# Side-chain changes in a minibinder against Staphylococcus DNA polymerase III subunit delta

The target was the delta subunit of Staphylococcus DNA polymerase III, possibly a single domain of it. The site comprised two helical stretches, one near each end of the sequence, and adjoining loops. A 63-residue minibinder faced it with two helices. All structures were predicted, and every binding outcome was computed from them rather than measured.

Target sequence: MSNHIFTVYGEVPELVEKKTKEIVNDYLGQEIDDFNYVKYNLYESDLTPIIEETLTMPYFSDKKAIVVKNSYVFTGEKFSKDVKHNSDELIKFLEKYDGENLIIFEVYQSKLDERKKLTKTLKKNAQLKKIEQMSEKELKHWIKNTLNNNYKDIK

Starting binder: SIKKPLKIAMNKLQAEIYDALEKLEKAKDEEDKEKYIEALEELLEELDKLSEALEKVEEEEEQ

Here is the predicted structure of the unmutated complex.
Amino acid sequence: MSNHIFTVYGEVPELVEKKTKEIVNDYLGQEIDDFNYVKYNLYESDLTPIIEETLTMPYFSDKKAIVVKNSYVFTGEKFSKDVKHNSDELIKFLEKYDGENLIIFEVYQSKLDERKKLTKTLKKNAQLKKIEQMSEKELKHWIKNTLNNNYKDIK
Amino acid sequence: SIKKPLKIAMNKLQAEIYDALEKLEKAKDEEDKEKYIEALEELLEELDKLSEALEKVEEEEEQ
């Protein structure tokens, strides 16, 4: 299991993105810029350039983080036509990657497709971060409790 | 239908709430604490409004 391969997945994209930024900031230890941070979208990009980017050592920075948005390939979702992805290439990458660059796959579903070899390979080699969300009732309760506790502190 | 825009707004609002809660927890001075307390009060009002709007839309779809 690599310390440099993560998957962040859940139903609320904004919460997934928030967690991704936390992981990236913790890894980089410095401000995100154009040299240490690269985003891809699997609805728009092939896997090959993403893998090549991840395998390439950063030139103008000490560390580099790659975020792969809309990583639907790990789910049952089918995406027609504009981009085809080679699962075998990604499987080989996940099995063999031992580099220092951080790569994070974002999945905007709470269910991964456990039947796929690709997903099984991901689970063996990546750290998985499932994003749970509270119900609206639970969230209101948490806000109200937090406010009540801090009104007493702030006085 | 306005259901999709309301759900998108709810998702964004929830992320703002989590962020404000985290920042309040980490705040060390009273000026920052008061800032995030005020933000949470506003966010709670927005949460109530969006929750109500979503309930109305879902009731109309069931009819």

Each candidate was built on the current lead, initially the starting binder, and compared with it. All changes were in the binder.

## 1. D19N/E22T/K33Q

The D19N/E22T/K33Q form was predicted to grip the target less tightly. In helix 1, binder Glu22 had formed a salt bridge with target Lys18, despite lying near the target's own Glu22. Binder Asp19 and Lys33 had only grazed the target. None of the replacements made a steady contact. Losing the bridge plausibly contributed, although no change was isolated.

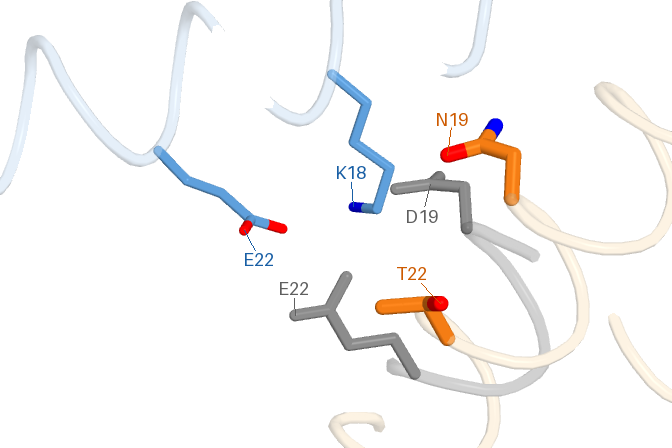
E22T and D19N near target Lys18 and Glu22, with old side chains gray, new ones orange and target residues blue. These views use one predicted model apiece and draw its polar contacts as dashes; the text goes by what most predictions agree on, which may be fewer bonds.

## 2. N11H/I17L/S51A

Against the current lead, N11H/I17L/S51A was computed to be strongly negative for binding. Binder Asn11 had rested on target Val12, Ile17 on target Leu139 and Ile143, and Ser51 had hydrogen-bonded to target Glu136. Alanine cannot make that side-chain bond, but the candidate could not be placed reliably, leaving the cause open.

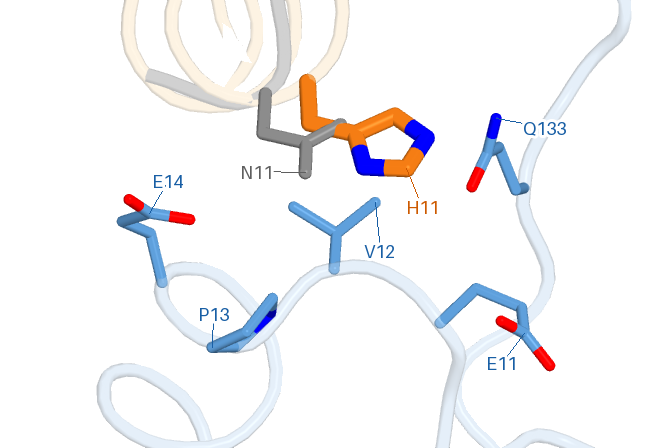
N11H near target Val12, Pro13 and Gln133.

## 3. Q14M/L47P

The predicted effect of Q14M/L47P was highly unfavorable. Binder Gln14 and Leu47 had both leaned on target Leu139, with Leu47 also reaching target Lys140. No dependable complex emerged. Proline lacks a backbone amide hydrogen and may have disrupted helix 2, though the methionine's share was unknown.

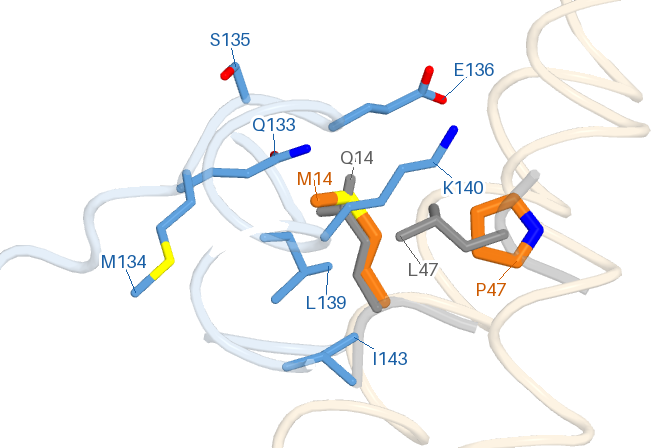
Q14M and L47P near target Leu139 and Lys140.

## 4. L21I/S51F

L21I/S51F favored binding in the model and became the current lead. Binder Ile21 kept leucine's contacts with target Trp142 and Thr146 and added target Ile143, suggesting a good fit to this largely nonpolar patch. In helix 2, Phe51 lay against target Glu136 in place of serine's hydrogen bond. Binder Tyr18 lost contact with target Leu139. Neither change could be credited alone.

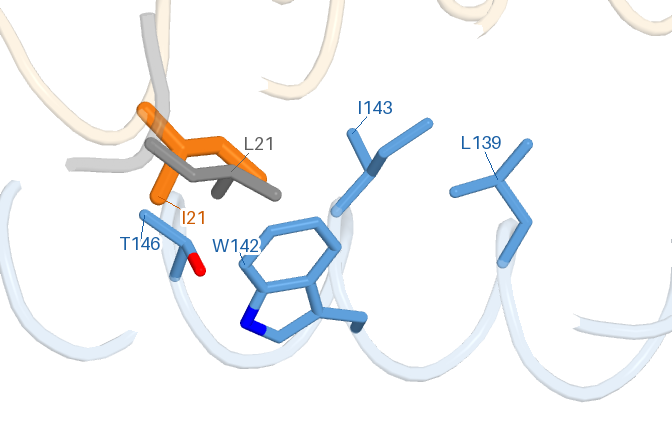
L21I beside target Trp142, Ile143 and Thr146.

## 5. I17Y/D19E/I37L

The I17Y/D19E/I37L form was expected to hold the target far less tightly. Binder Ile17 had met target Leu139 and Ile143, while Ile37, in helix 2, had met target Leu147, Asn150 and Tyr151. Binder Asp19 had been marginal. Reshaping two hydrophobic contacts may have spoiled the fit, but no reliable arrangement was available to show this.

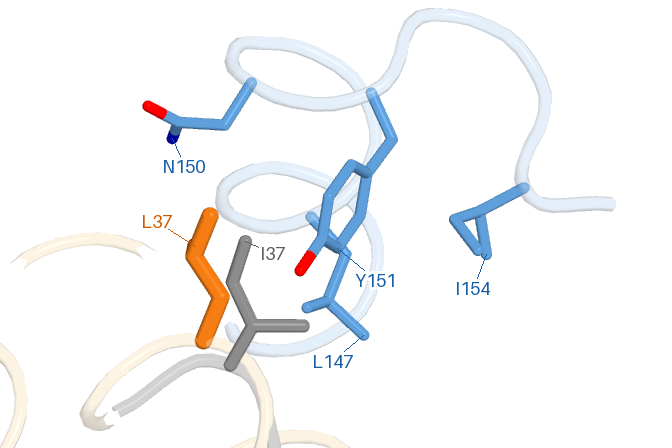
I37L beside target Leu147, Asn150 and Tyr151.

## 6. I17F/L24H

The computed comparison of I17F/L24H with the current lead was strongly negative. Binder Leu24, which had touched target Asn150, became more polar, and position 17 again carried a ring. The binding mode was uncertain. As with tyrosine, crowding near target Leu139 and Ile143 was one possible explanation.

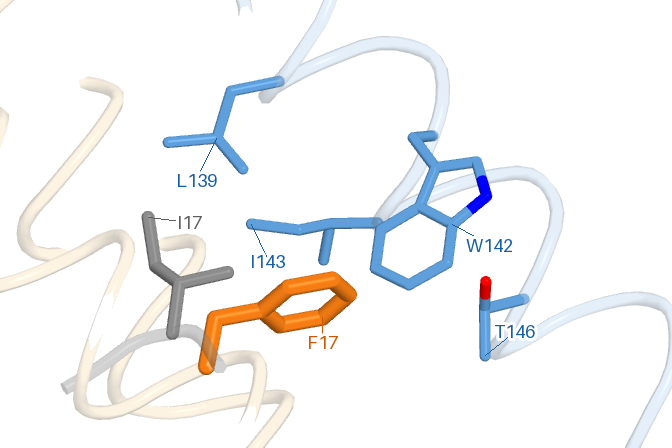
I17F near target Leu139, Trp142 and Ile143.

## 7. L44F

L44F was predicted to be neutral and was not carried forward. In helix 2, phenylalanine met the same target residues as leucine: Lys140, Ile143 and Lys144. Lysine's hydrocarbon stem can support nonpolar packing, and this surface apparently accepted a ring without rewarding it.

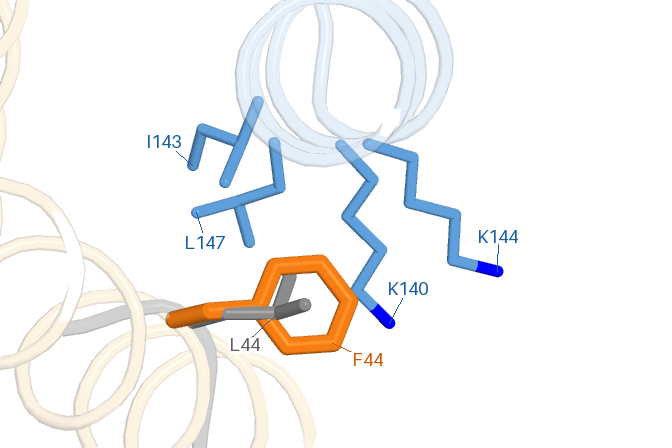
L44F beside target Lys140, Ile143 and Lys144.

## 8. I21F/K33R/E34Q

I21F/K33R/E34Q strongly disfavored modelled binding. Binder Phe21 retained contacts with target Trp142, Ile143 and Thr146, while Arg33 and Gln34 gained hydrogen bonds to target Asn150 and Tyr151, respectively. However, binder Ile37 and Leu40 lost target Leu147, and binder Leu24 lost target Asn150. The new polar bonds seemingly could not offset the lost packing.

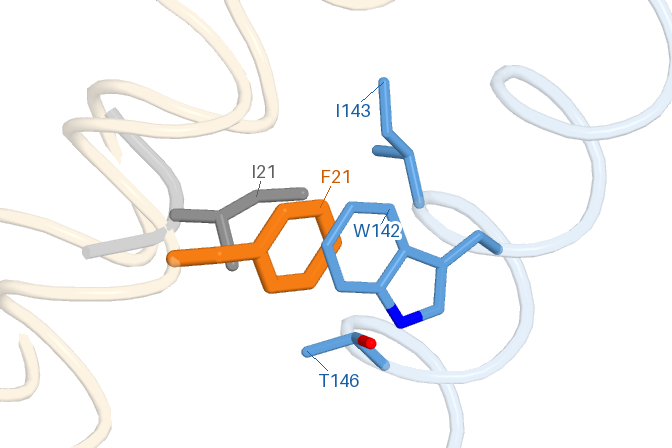
I21F beside target Trp142, Ile143 and Thr146.

## 9. Y18S/A39K/F51G

The Y18S/A39K/F51G form was predicted to grip about as tightly as the current lead, which stayed in place. Binder Ser18 kept target Trp142 but lost target Leu15, Gly51 scarcely reached target Glu136, and position 39 still had no steady contact. Binder Asn11 and Gln14 gained hydrogen bonds to target Gln133 and the Glu132 backbone, respectively, while helix 2 shed contacts with target Leu147 and Asn150. Gains and losses may have balanced.

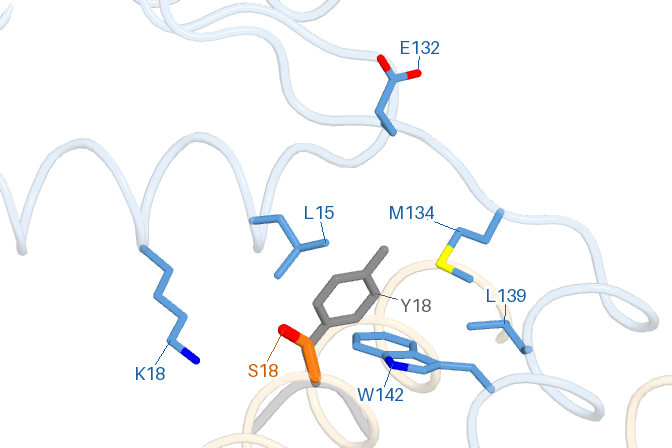
Y18S near target Leu15 and Trp142.

## 10. L40E

Relative to the current lead, L40E was computed to be sharply negative, and no trustworthy complex resulted. Binder Leu40, in helix 2, had nestled against target Ile143, Thr146 and Leu147. A carboxylate there would probably shed water without finding a compensating charge, implying a need for a nonpolar side chain.

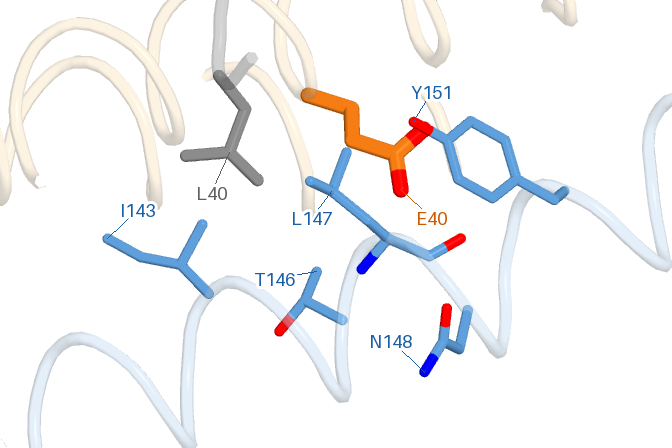
L40E laid onto the earlier design's pose, near target Ile143, Thr146 and Leu147.

## 11. M10L

The predicted effect of M10L was favorable, making this candidate the current lead. Neither methionine nor leucine at this helix 1 position touched the target steadily in this comparison. The one new contact was distant, between binder Glu34 and target Ile154, so the contacts did not readily explain the gain.

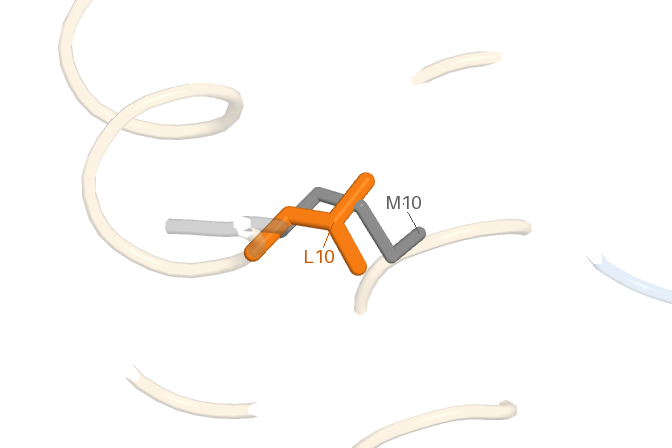
M10L, with no target residue close enough to be drawn.

## 12. A15K/I17V/Y18H

A15K/I17V/Y18H favored predicted binding, and all three changes were carried forward. Binder Lys15 kept alanine's contact with target Glu14, placing a positive charge near an acid, though no salt bridge appeared. The smaller Val17 retained target Ile143 and exchanged target Leu139 for Trp142. His18 preserved tyrosine's contacts with target Leu15, Lys18 and Trp142. Binder Glu34 and Leu40 lost target Ile154 and Thr146, respectively. Smaller side chains at 17 and 18 may have seated helix 1 better, but none of the changes was tested alone.

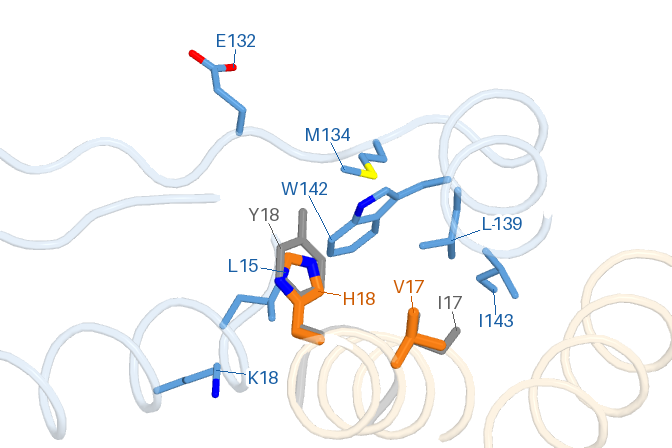
Y18H and I17V near target Leu15, Trp142 and Ile143.

## 13. K15P

The K15P form was expected to grip far less tightly. Proline kept the contact with target Glu14 and added target Leu15, and binder Gln14 and Val17 also gained contacts. However, binder Asp19 lost the salt bridge it had by then formed with target Lys18. That loss, the removed positive charge or strain in helix 1 may have outweighed the additions.

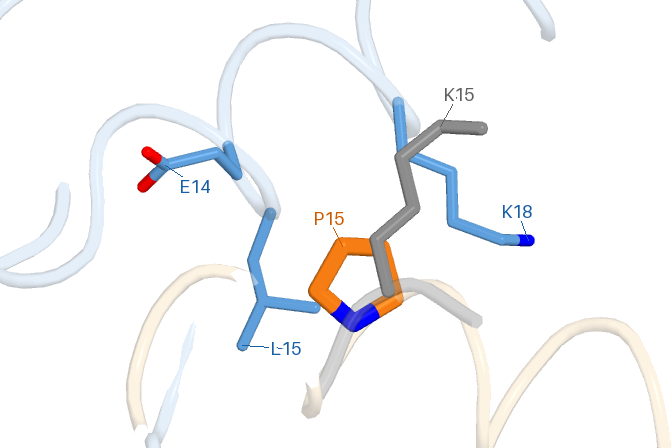
K15P near target Glu14, Leu15 and Lys18.

## 14. E22I

Computed against the current lead, E22I was strongly negative for binding, with no reliable placement on the target. Isoleucine removed both the repulsion from target Glu22 and the salt bridge to target Lys18. This single change suggested that the bridge mattered more, consistent with the earlier candidate carrying threonine.

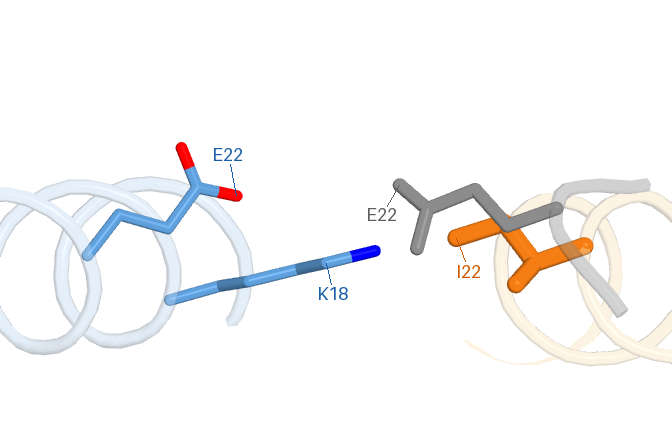
E22I near target Lys18 and Glu22.

## 15. N11S/I21V/E22L

The modelled effect of N11S/I21V/E22L was highly unfavorable, and the binding mode was unresolved. Shorter side chains replaced binder Asn11, beside target Val12, and Ile21, beside target Trp142 and Thr146. Leu22 could not form the salt bridge to target Lys18, which by analogy with E22I might alone have accounted for the decline.

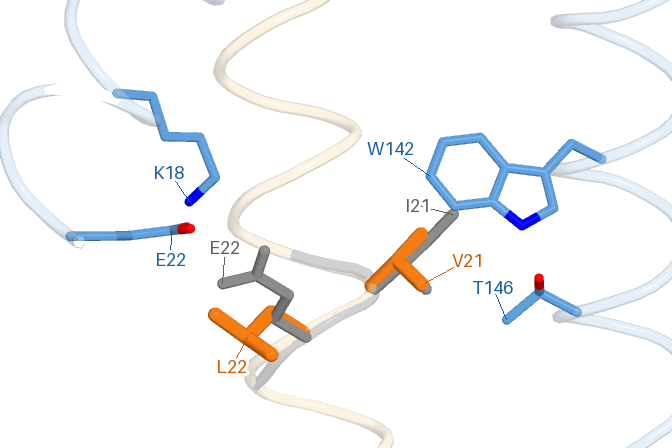
I21V and E22L laid onto the earlier design's pose, near target Lys18, Glu22, Trp142 and Thr146.

## 16. I21M/L40E

I21M/L40E strongly disfavored predicted binding and gave no dependable complex. Flexible methionine replaced binder Ile21 beside target Trp142 and Thr146, and an acid again replaced Leu40 beside target Ile143 and Leu147. Because L40E alone had been so costly, little could be inferred about the methionine.

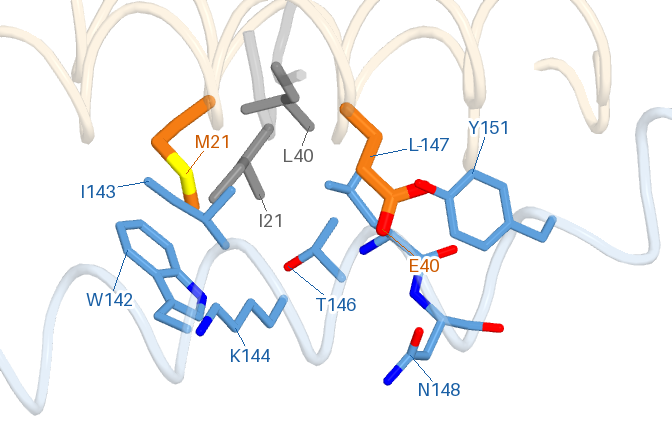
L40E and I21M laid onto the earlier design's pose, near target Trp142, Ile143 and Leu147.

## 17. Q14E/I21F/F51Y

The Q14E/I21F/F51Y form was predicted to hold the target much less tightly. Binder Glu14 kept target Leu139 and added a hydrogen bond to target Gln133, Phe21 added target Ile143, and Tyr51 stayed against target Glu136. Binder Ile37 lost target Leu147, as in the other Phe21 candidate, hinting that the ring displaced helix 2.

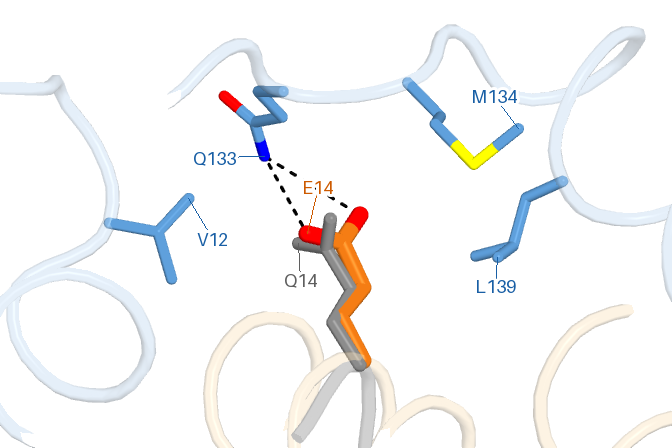
Q14E near target Gln133 and Leu139.

## 18. D19Y/I37M

D19Y/I37M was computed to be far worse for binding than the current lead. Binder Met37 kept isoleucine's contacts with target Leu147, Asn150 and Tyr151, but Tyr19 found no steady partner. Target Lys18 lost its salt bridges with binder positions 19 and 22 and its contact with binder His18, a plausible cause. Binder Asn11 moved from target Val12 to a hydrogen bond with target Gln133.

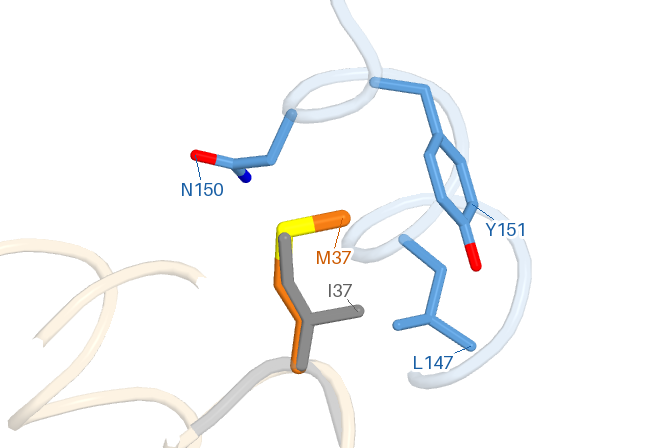
I37M near target Leu147, Asn150 and Tyr151, with the old binder laid onto the new pose.

## 19. H18F/I37Y/L44V

The predicted effect of H18F/I37Y/L44V was very unfavorable, and the candidate could not be positioned with confidence. Binder Phe18 resembled the tyrosine previously accommodated beside target Trp142. Tyr37 may have crowded target Leu147, Asn150 and Tyr151, or Val44 may have fallen short of target Ile143, but these possibilities could not be separated.

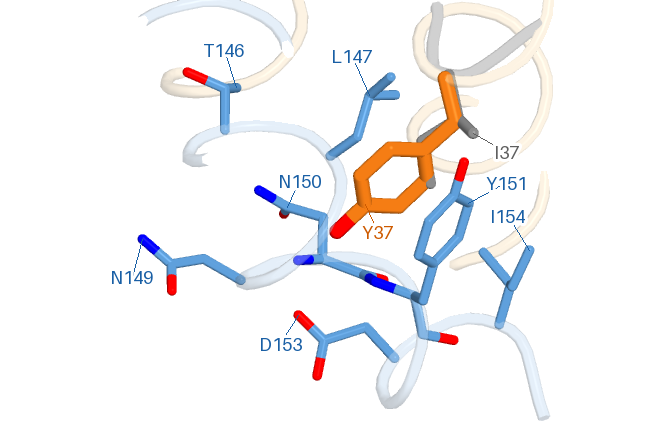
I37Y laid onto the earlier design's pose, near target Leu147, Asn150 and Tyr151.

## The final design and what the predictions favored

Candidate 12 was the best overall, carrying M10L/A15K/I17V/Y18H/L21I/S51F. Its interface was modelled with confidence, and its predicted binding was far better than that of the starting binder.

Final binder: SIKKPLKIALNKLQKEVHDAIEKLEKAKDEEDKEKYIEALEELLEELDKLFEALEKVEEEEEQ

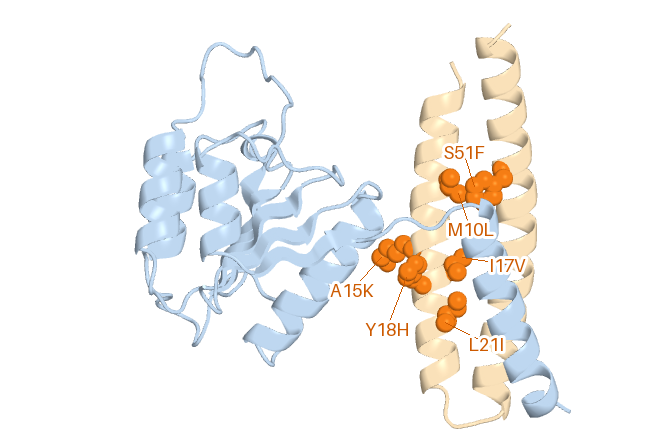
The final complex, with the target pale blue, the binder pale orange and side chains differing from the start shown as orange spheres.

The predictions favored a nonpolar core against the target helix bearing Leu139, Trp142, Ile143 and Leu147. Binder Val17, Ile21, Ile37, Leu40, Leu44 and Leu47 supplied it. Compact aliphatic side chains were preferred at 17, 21 and 37, although that evidence came from combined changes, while position 44 also accepted phenylalanine. Binder positions 18 and 51 appeared more permissive, and leucine was favored over methionine at 10 for unclear reasons.

Beside the core, the predictions favored acids facing target lysines. Binder Glu22 had the clearest support, with Asp19 joining it at target Lys18, while binder Asp48 paired with target Lys140 but was never varied. The features to avoid were an acid at binder position 40, loss of the acid at 22, proline within the helices and, more tentatively, rings at 17, 21 or 37. Extra hydrogen bonds did not rescue predicted binding when hydrophobic packing on target Leu147 was lost.